# Side-chain choices in a nanobody designed against ribosomal protein bS6

The target is small ribosomal subunit protein bS6 from an unclassified Chloroflexota bacterium.

Target sequence: MANRPYELMYLIQPGADEERLGAVSERIQSTITSLGGAVQKVVPPVRRRLAYEIGRHREGQYQVMEFTLPTEQARELDRTIKLTEDILRHLVVRRDGSKKEG

Starting nanobody, numbered sequentially rather than by an antibody scheme: QLQLVESGGGLVQAGGSLRLSCTASGRAIYMGWFRQGPGKEREFVARIFVYSGGTYYADSVKGRFTISRDNAKNTLYLQMNSLKSEDTAVYYCAAVAPSGVVGENDFPSWGKGTRVTVSS

Backbone model:
Amino acid sequence: MANRPYELMYLIQPGADEERLGAVSERIQSTITSLGGAVQKVVPPVRRRLAYEIGRHREGQYQVMEFTLPTEQARELDRTIKLTEDILRHLVVRRDGSKKEG
Amino acid sequence: QLQLVESGGGLVQAGGSLRLSCTASGRAIYMGWFRQGPGKEREFVARIFVYSGGTYYADSVKGRFTISRDNAKNTLYLQMNSLKSEDTAVYYCAAVAPSGVVGENDFPSWGKGTRVTVSS
């Protein structure tokens, strides 16, 4: 059983209100725990002007999560995020070992 | 796949500065700089989530290096200040087109690298 550290970075469409932002965040966190992971940090969402438009949106709400997850479950988490309404873009990054800075 | 071309490497004295550039053939969601010193494993330096501009740095370069982009030119930069001999390495640009899961040291697209040598 190999739980690895991960980061999730994602953009939420700018029209989502506070309640919907919370619901998206809670759904992702619940998915992580149901897959045998653990949420370590949830950075509060920040509204950002986007480097490139996505559809008609020129801004979005940016959020980052740090968590652990069994490596074999990363694709299932990714699938769940892809199906999540309001998420415009996301990326799941597996940290490949924890090398200490010299 | 994305093509990445680095430039800006060279010889510089310790304490000096250098700016690396990387031009990408298409849009990426995530870009980063990595480096490999003589006899060492490739290591993470800095990365950026392109759409939001969110950045992350290795502890060894925080406060000295700055990652940034010129979005109109689709070009990634690494401003390296207060250079040390330990920063001597081949520096690689790496990128992800929109995709689901990546390893932080196993990006699908890499440049050929640009050599930075820091002399004392």
């Amino acid at each position: 059983m190999a739980n690895r550290p991960y980061e999730l970075m994602y953009l939420i469409q700018p029209g989502a209100d506070e309640e919907r932002l919370g619901a998206v965040s809670e759904r992702i966190q619940s998915t992580i725990t149901s897959l045998g992971g653990a949420v370590q940090k949830v950075v509060p969402p920040v509204r950002r002007r986007l480097a490139y438009e996505i559809g008609r949106h020129r801004e979005g709400q940016y959020q980052v999560m740090e968590f652990t997850l069994p490596t074999e479950q990363a694709r299932e988490l990714d699938r769940t995020i892809k199906l999540t309404e309001d998420i415009l873009r996301h990326l799941v990054v597996r940290r490949d070992g924890s090398k200490k800075e010299g | 796949q994305l093509q990445l071309v680095e430039s800006g490497g060279g010889l510089v004295q310790a304490g000096g500065s250098l700016r690396l550039s990387c031009t990408a053939s298409g849009r990426a969601i995530y870009m980063g700089w990595f480096r490999q010193g003589p006899g060492k494993e490739r290591e993470f330096v800095a990365r950026i989530f392109v759409y939001s501009g969110g950045t992350y740095y290795a502890d060894s370069v925080k406060g000295r290096f700055t990652i940034s982009r010129d979005n109109a030119k689709n070009t990634l930069y690494l401003q390296m200040n207060s250079l040390k001999s330990e920063d001597t390495a081949v520096y690689y640009c790496a990128a992800v087109a929109p995709s689901g899961v990546v390893g932080e040291n196993d990006f699908p697209s890499w440049g050929k690298g640009t050599r930075v040598t820091v002399s004392s």

Every structure and outcome here comes from a computational prediction, and none has been checked by experiment.

## CDR2 and the target's sheet

Does F49I make the predicted association with the target less stable? Yes, it becomes less stable. In the binder's CDR2 loop, F49 rests on M9, L11 and Y62 of the target's β-sheet, whereas the isoleucine variant cannot be placed reliably. A broad ring probably covers this patch better than a smaller, branched side chain. The starting design remains the reference, the best design so far, on which each round builds.

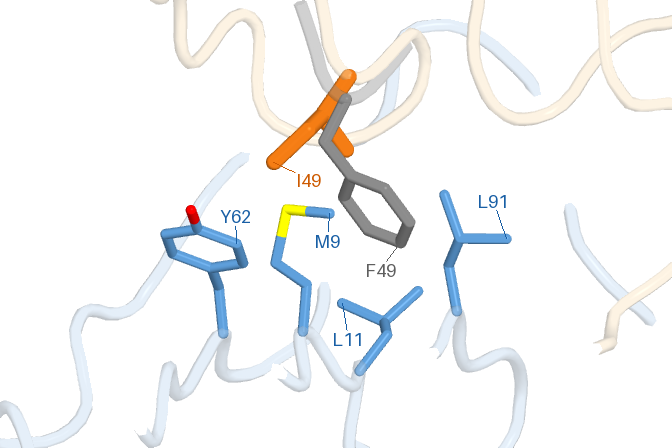
F49I near target M9, L11, Y62 and L91, with the old side chain in gray, the new one in orange and target residues in blue. In every panel, a dashed line is a polar contact in that particular model; the discussion ignores those that don't recur across predictions.

Is the G54V variant expected to bind worse? No, better, and it becomes the reference. The glycine only grazes target Y62, and the valine finds no consistent partner, so local contacts do not explain the gain. Farther away, binder E104 gains contact with target D96, including a hydrogen bond to its backbone.

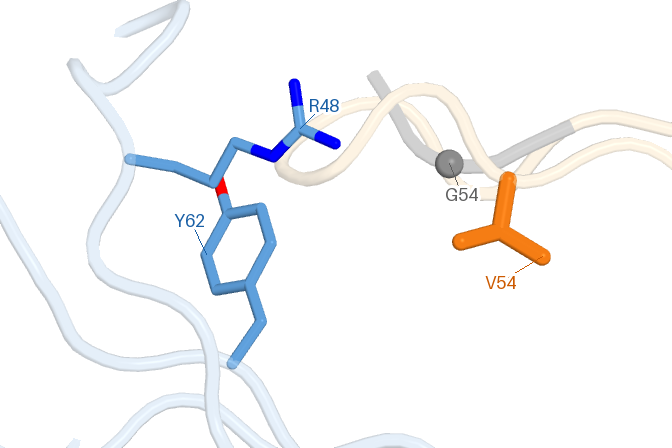
G54V with target R48 and Y62.

## Polar contacts around target E7 and D96

If the N105H variant were built, would it beat the reference? Probably not; it is predicted to fall short. Binder N105 lies against target D96 and hydrogen-bonds to it, while histidine keeps the contact without the bonding. The compact amide seems better placed to meet this acidic residue, and it stays.

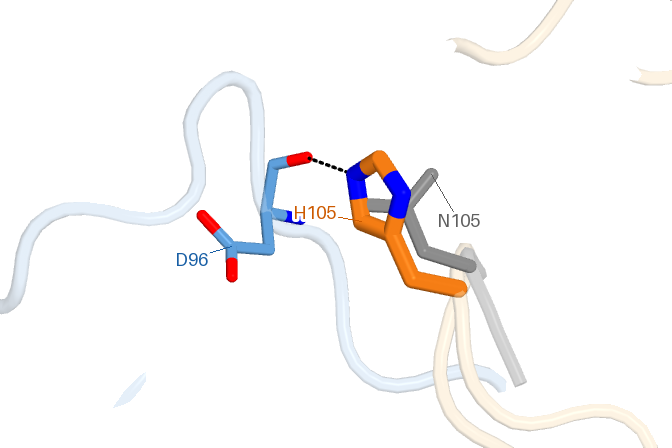
N105H with target D96.

Would you call the E104K variant a stronger or a weaker binder? Much weaker, by prediction. Binder E104 pairs its backbone with that of target R94, touches R95 and D96, and hydrogen-bonds to the D96 backbone. With lysine, no dependable arrangement emerges. Although the glutamate sits near the similarly charged D96, a positive charge beside the target's arginines may be the greater problem.

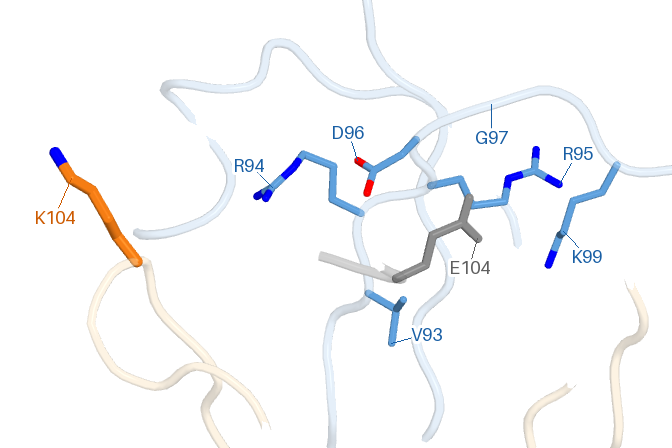
E104K, overlaid on the earlier design's pose, with target V93, R94, R95, D96 and K99.

Does the nanobody bind better with R47N? No, the modelled binding is far worse. Binder R47 forms a salt bridge with target E7 in the starting design but only brushes it in the reference, and the asparagine variant has no trustworthy placement. Arginine's reach and charge may matter, though so light a contact hardly explains so large a loss.

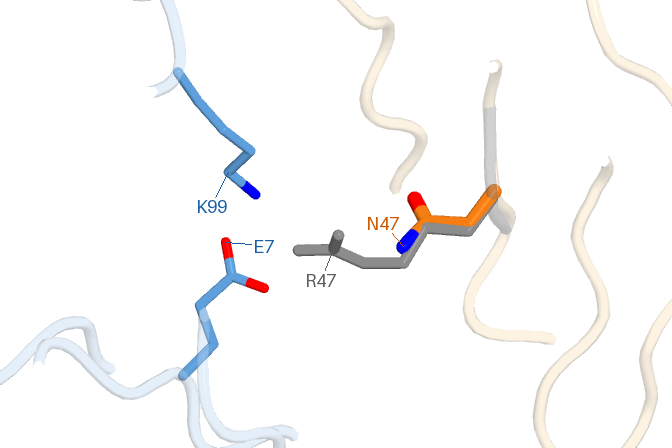
R47N, overlaid on the earlier design's pose, with target E7 and K99.

## The target strand from R89 to R94

Does I29F destabilize the modelled complex? Yes, so isoleucine stays in the reference. Binder I29, in CDR1, leans on target R89, and phenylalanine reaches H90 and L91 as well. Meanwhile, binder E104 loses its hydrogen bond to the target D96 backbone. The ring may win its extra contact at the expense of fit elsewhere.

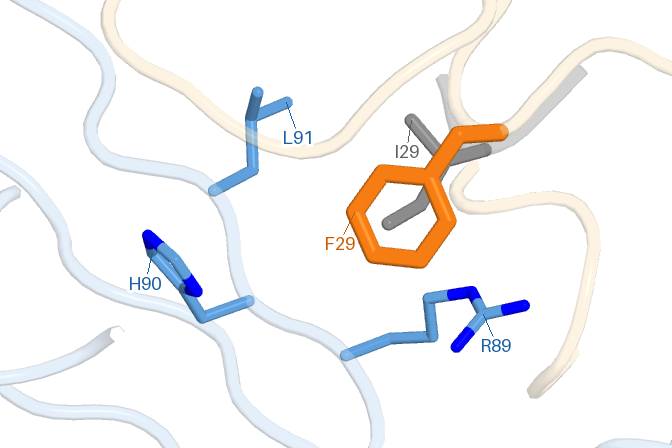
I29F with target R89, H90 and L91.

Is the Y30L variant going to bind worse? No, it is predicted to bind far better, and Y30L joins G54V in the reference. The tyrosine touches target M9, L91 and V93, while leucine touches only L91. A smaller, wholly nonpolar side chain plausibly sits more comfortably on this hydrophobic surface. Touching more residues need not mean fitting better.

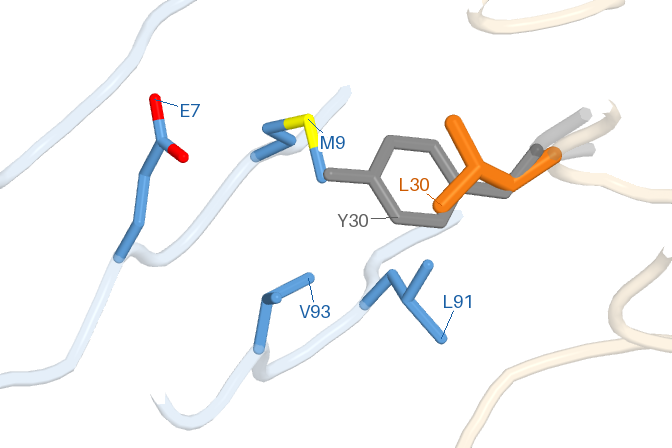
Y30L with target E7, M9, L91 and V93.

Suppose we built V102M: would it outdo the reference? Probably not; its computed binding falls far short. Binder V102, in CDR3, lies against target L91 and V93 while its backbone hydrogen-bonds to those of V92 and R94, much like an added β-strand. Methionine leaves the binder's position uncertain. Valine's short, β-branched side chain favors an extended backbone, which may support this pairing.

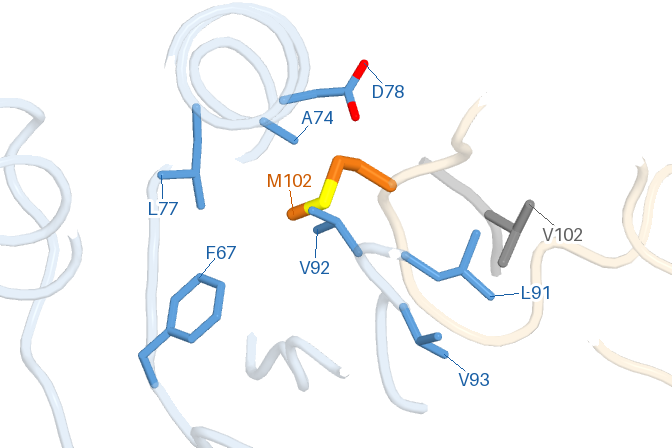
V102M, overlaid on the earlier design's pose, with target F67, A74, L77, D78, L91, V92 and V93.

With I29L, would you expect a stronger or a weaker binder? Stronger, the prediction says, and the substitution is carried forward. Both isomers contact target R89 and L91, but the surroundings change. Binder G100 gains a backbone hydrogen bond with target H90 and binder F49 reaches target L91, while binder Y51 and V102 leave target R89 and L91, respectively. Moving the branch point may let CDR3 pair farther along the strand.

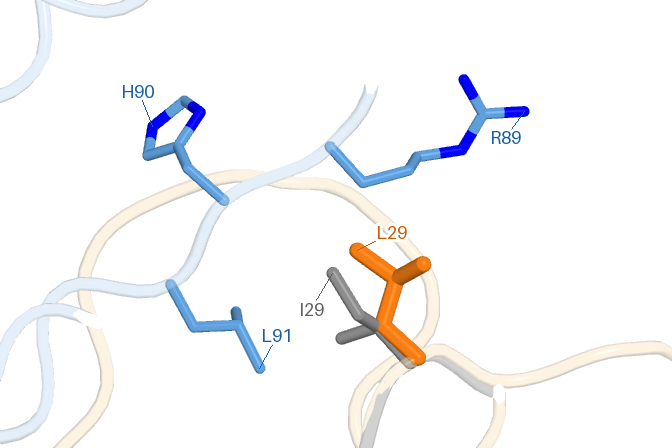
I29L with target R89, H90 and L91.

## The hydrophobic face around target M9 and L91

Does F49I improve binding in this newer reference? No, predicted binding is far worse. Here phenylalanine contacts target L11, Y62 and L91, whereas isoleucine meets M9 and Y62. Hydrogen bonds from binder N71 to target Y52 and from binder S99 to target H90 also disappear. Both rounds with this substitution suggest that the ring is needed to span the patch.

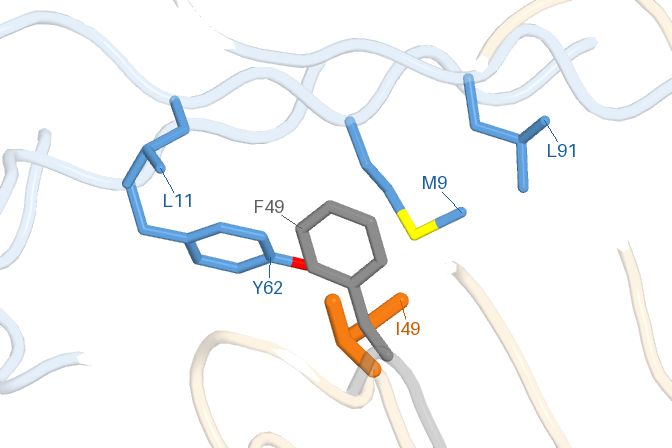
F49I with target M9, L11, Y62 and L91.

Does L30W make the computed association less stable? Yes, much less. Tryptophan keeps leucine's contact with target L91 and adds M9, but the binder shifts and its Y51 loses target L11. Since tyrosine also fares much worse than leucine here, the likely lesson is that this position has little room for an aromatic ring.

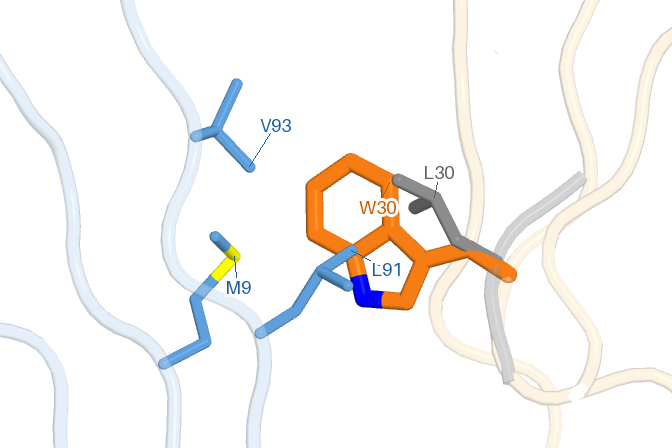
L30W with target M9, L91 and V93.

Will the L29F variant bind worse? Yes, far worse in the prediction, so leucine stays. Phenylalanine adds target H90 to the existing R89 and L91 contacts, but the backbone bond between binder G100 and target H90 is lost. As with I29F, a ring here coincides with a lost CDR3 hydrogen bond, suggesting that its bulk disturbs that loop.

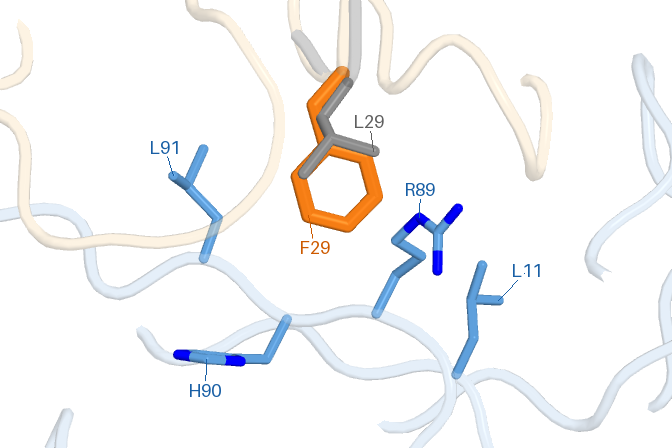
L29F with target L11, R89, H90 and L91.

## CDR2 around target R48 and Y62

Would an S52T variant, once built, beat the reference? Most likely yes, according to the prediction, and it becomes the new reference. Serine and threonine both sit against target R48 and Y62, and binder N71 now regains contact with target A51. The added methyl group may fill space or steady the loop, though the contacts do not settle why it helps.

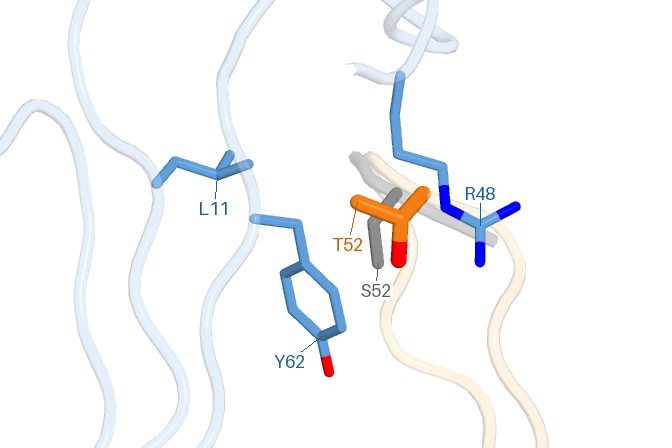
S52T with target L11, R48 and Y62.

Does Y51R give a stronger or a weaker binder? A far weaker one, as modelled. Binder Y51 nestles among target L11, L50, Y52 and I54 and pairs its backbone with that of A51. Arginine instead touches target R48 and Y62 and makes hydrogen bonds with R48 and R49. The binder moves, and its F49 leaves target L11, Y62 and L91. New polar bonds apparently cannot replace a ring in this largely hydrophobic niche.

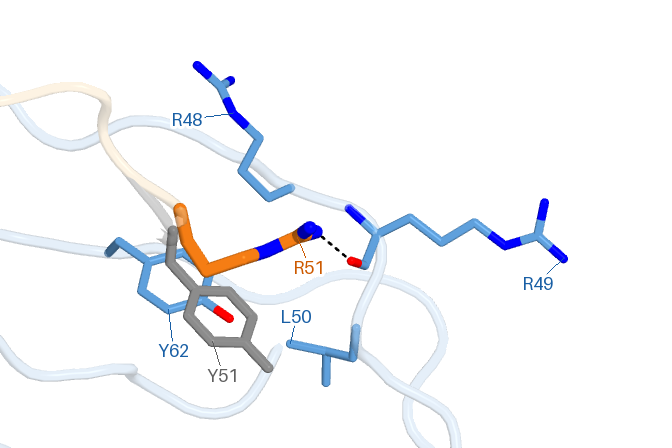
Y51R, with the old binder overlaid on the new pose, beside target R48, R49, L50 and Y62.

Does the nanobody bind better with F49Y? No, predicted binding is about the same, and the reference keeps phenylalanine. Tyrosine retains target M9 and L91, gives up L11 and Y62, and adds a hydrogen bond to E7. This looks like an even trade and, set beside isoleucine, supports a preference for an aromatic ring.

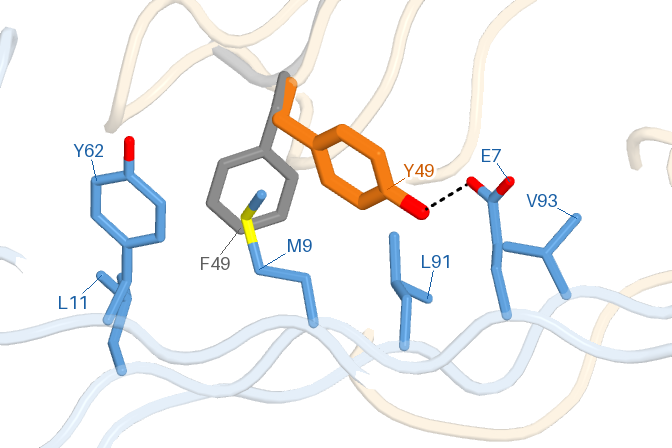
F49Y with target E7, M9, L11, Y62, L91 and V93.

## CDR3 beside target R94

Does G103I make the predicted association less stable? Yes, by a wide margin. The glycine scarcely meets target R94; isoleucine presses against it, but binder G100 loses its backbone bond with target H90. Glycine may permit a loop shape that a bulky, branched residue resists.

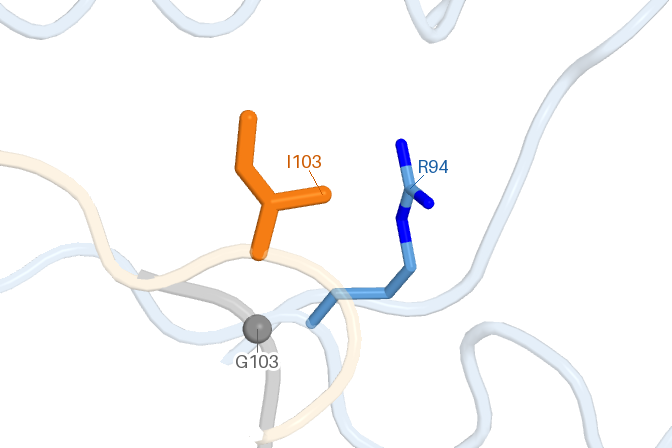
G103I with target R94.

## The whole interface

The best design carries I29L, Y30L, S52T and G54V. It is predicted to bind far better than the starting design, with a confidently modelled interface.

Its sequence: QLQLVESGGGLVQAGGSLRLSCTASGRALLMGWFRQGPGKEREFVARIFVYTGVTYYADSVKGRFTISRDNAKNTLYLQMNSLKSEDTAVYYCAAVAPSGVVGENDFPSWGKGTRVTVSS

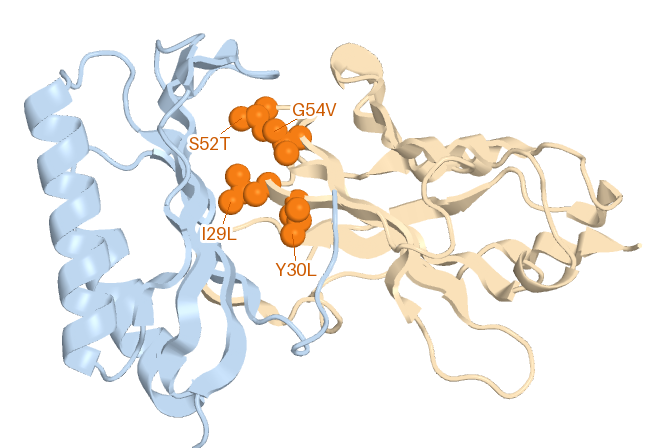
The final complex, with the target in pale blue, the binder in pale orange and side chains that differ from the start as orange spheres.

What, then, does this target want from a binder? The predictions favor aromatic rings in CDR2: phenylalanine or tyrosine at binder position 49, over the target's sheet, and tyrosine at 51, among target L11, L50, Y52 and I54. Nearby, they prefer threonine at binder position 52 and valine at 54. In CDR1 they favor leucine at both 29 and 30, against target L91.

They also favor a CDR3 whose backbone pairs with target H90, V92 and R94, keeping binder V102, G103, E104 and N105. In the final model, binder E104 and R47 form salt bridges with target R95 and E7, respectively. The changes to avoid, by these predictions, are aromatic bulk at binder position 29 or 30, loss of the ring at 49 or 51, larger side chains at 102, 103 or 105, removal of the charge at 47 and its reversal at 104.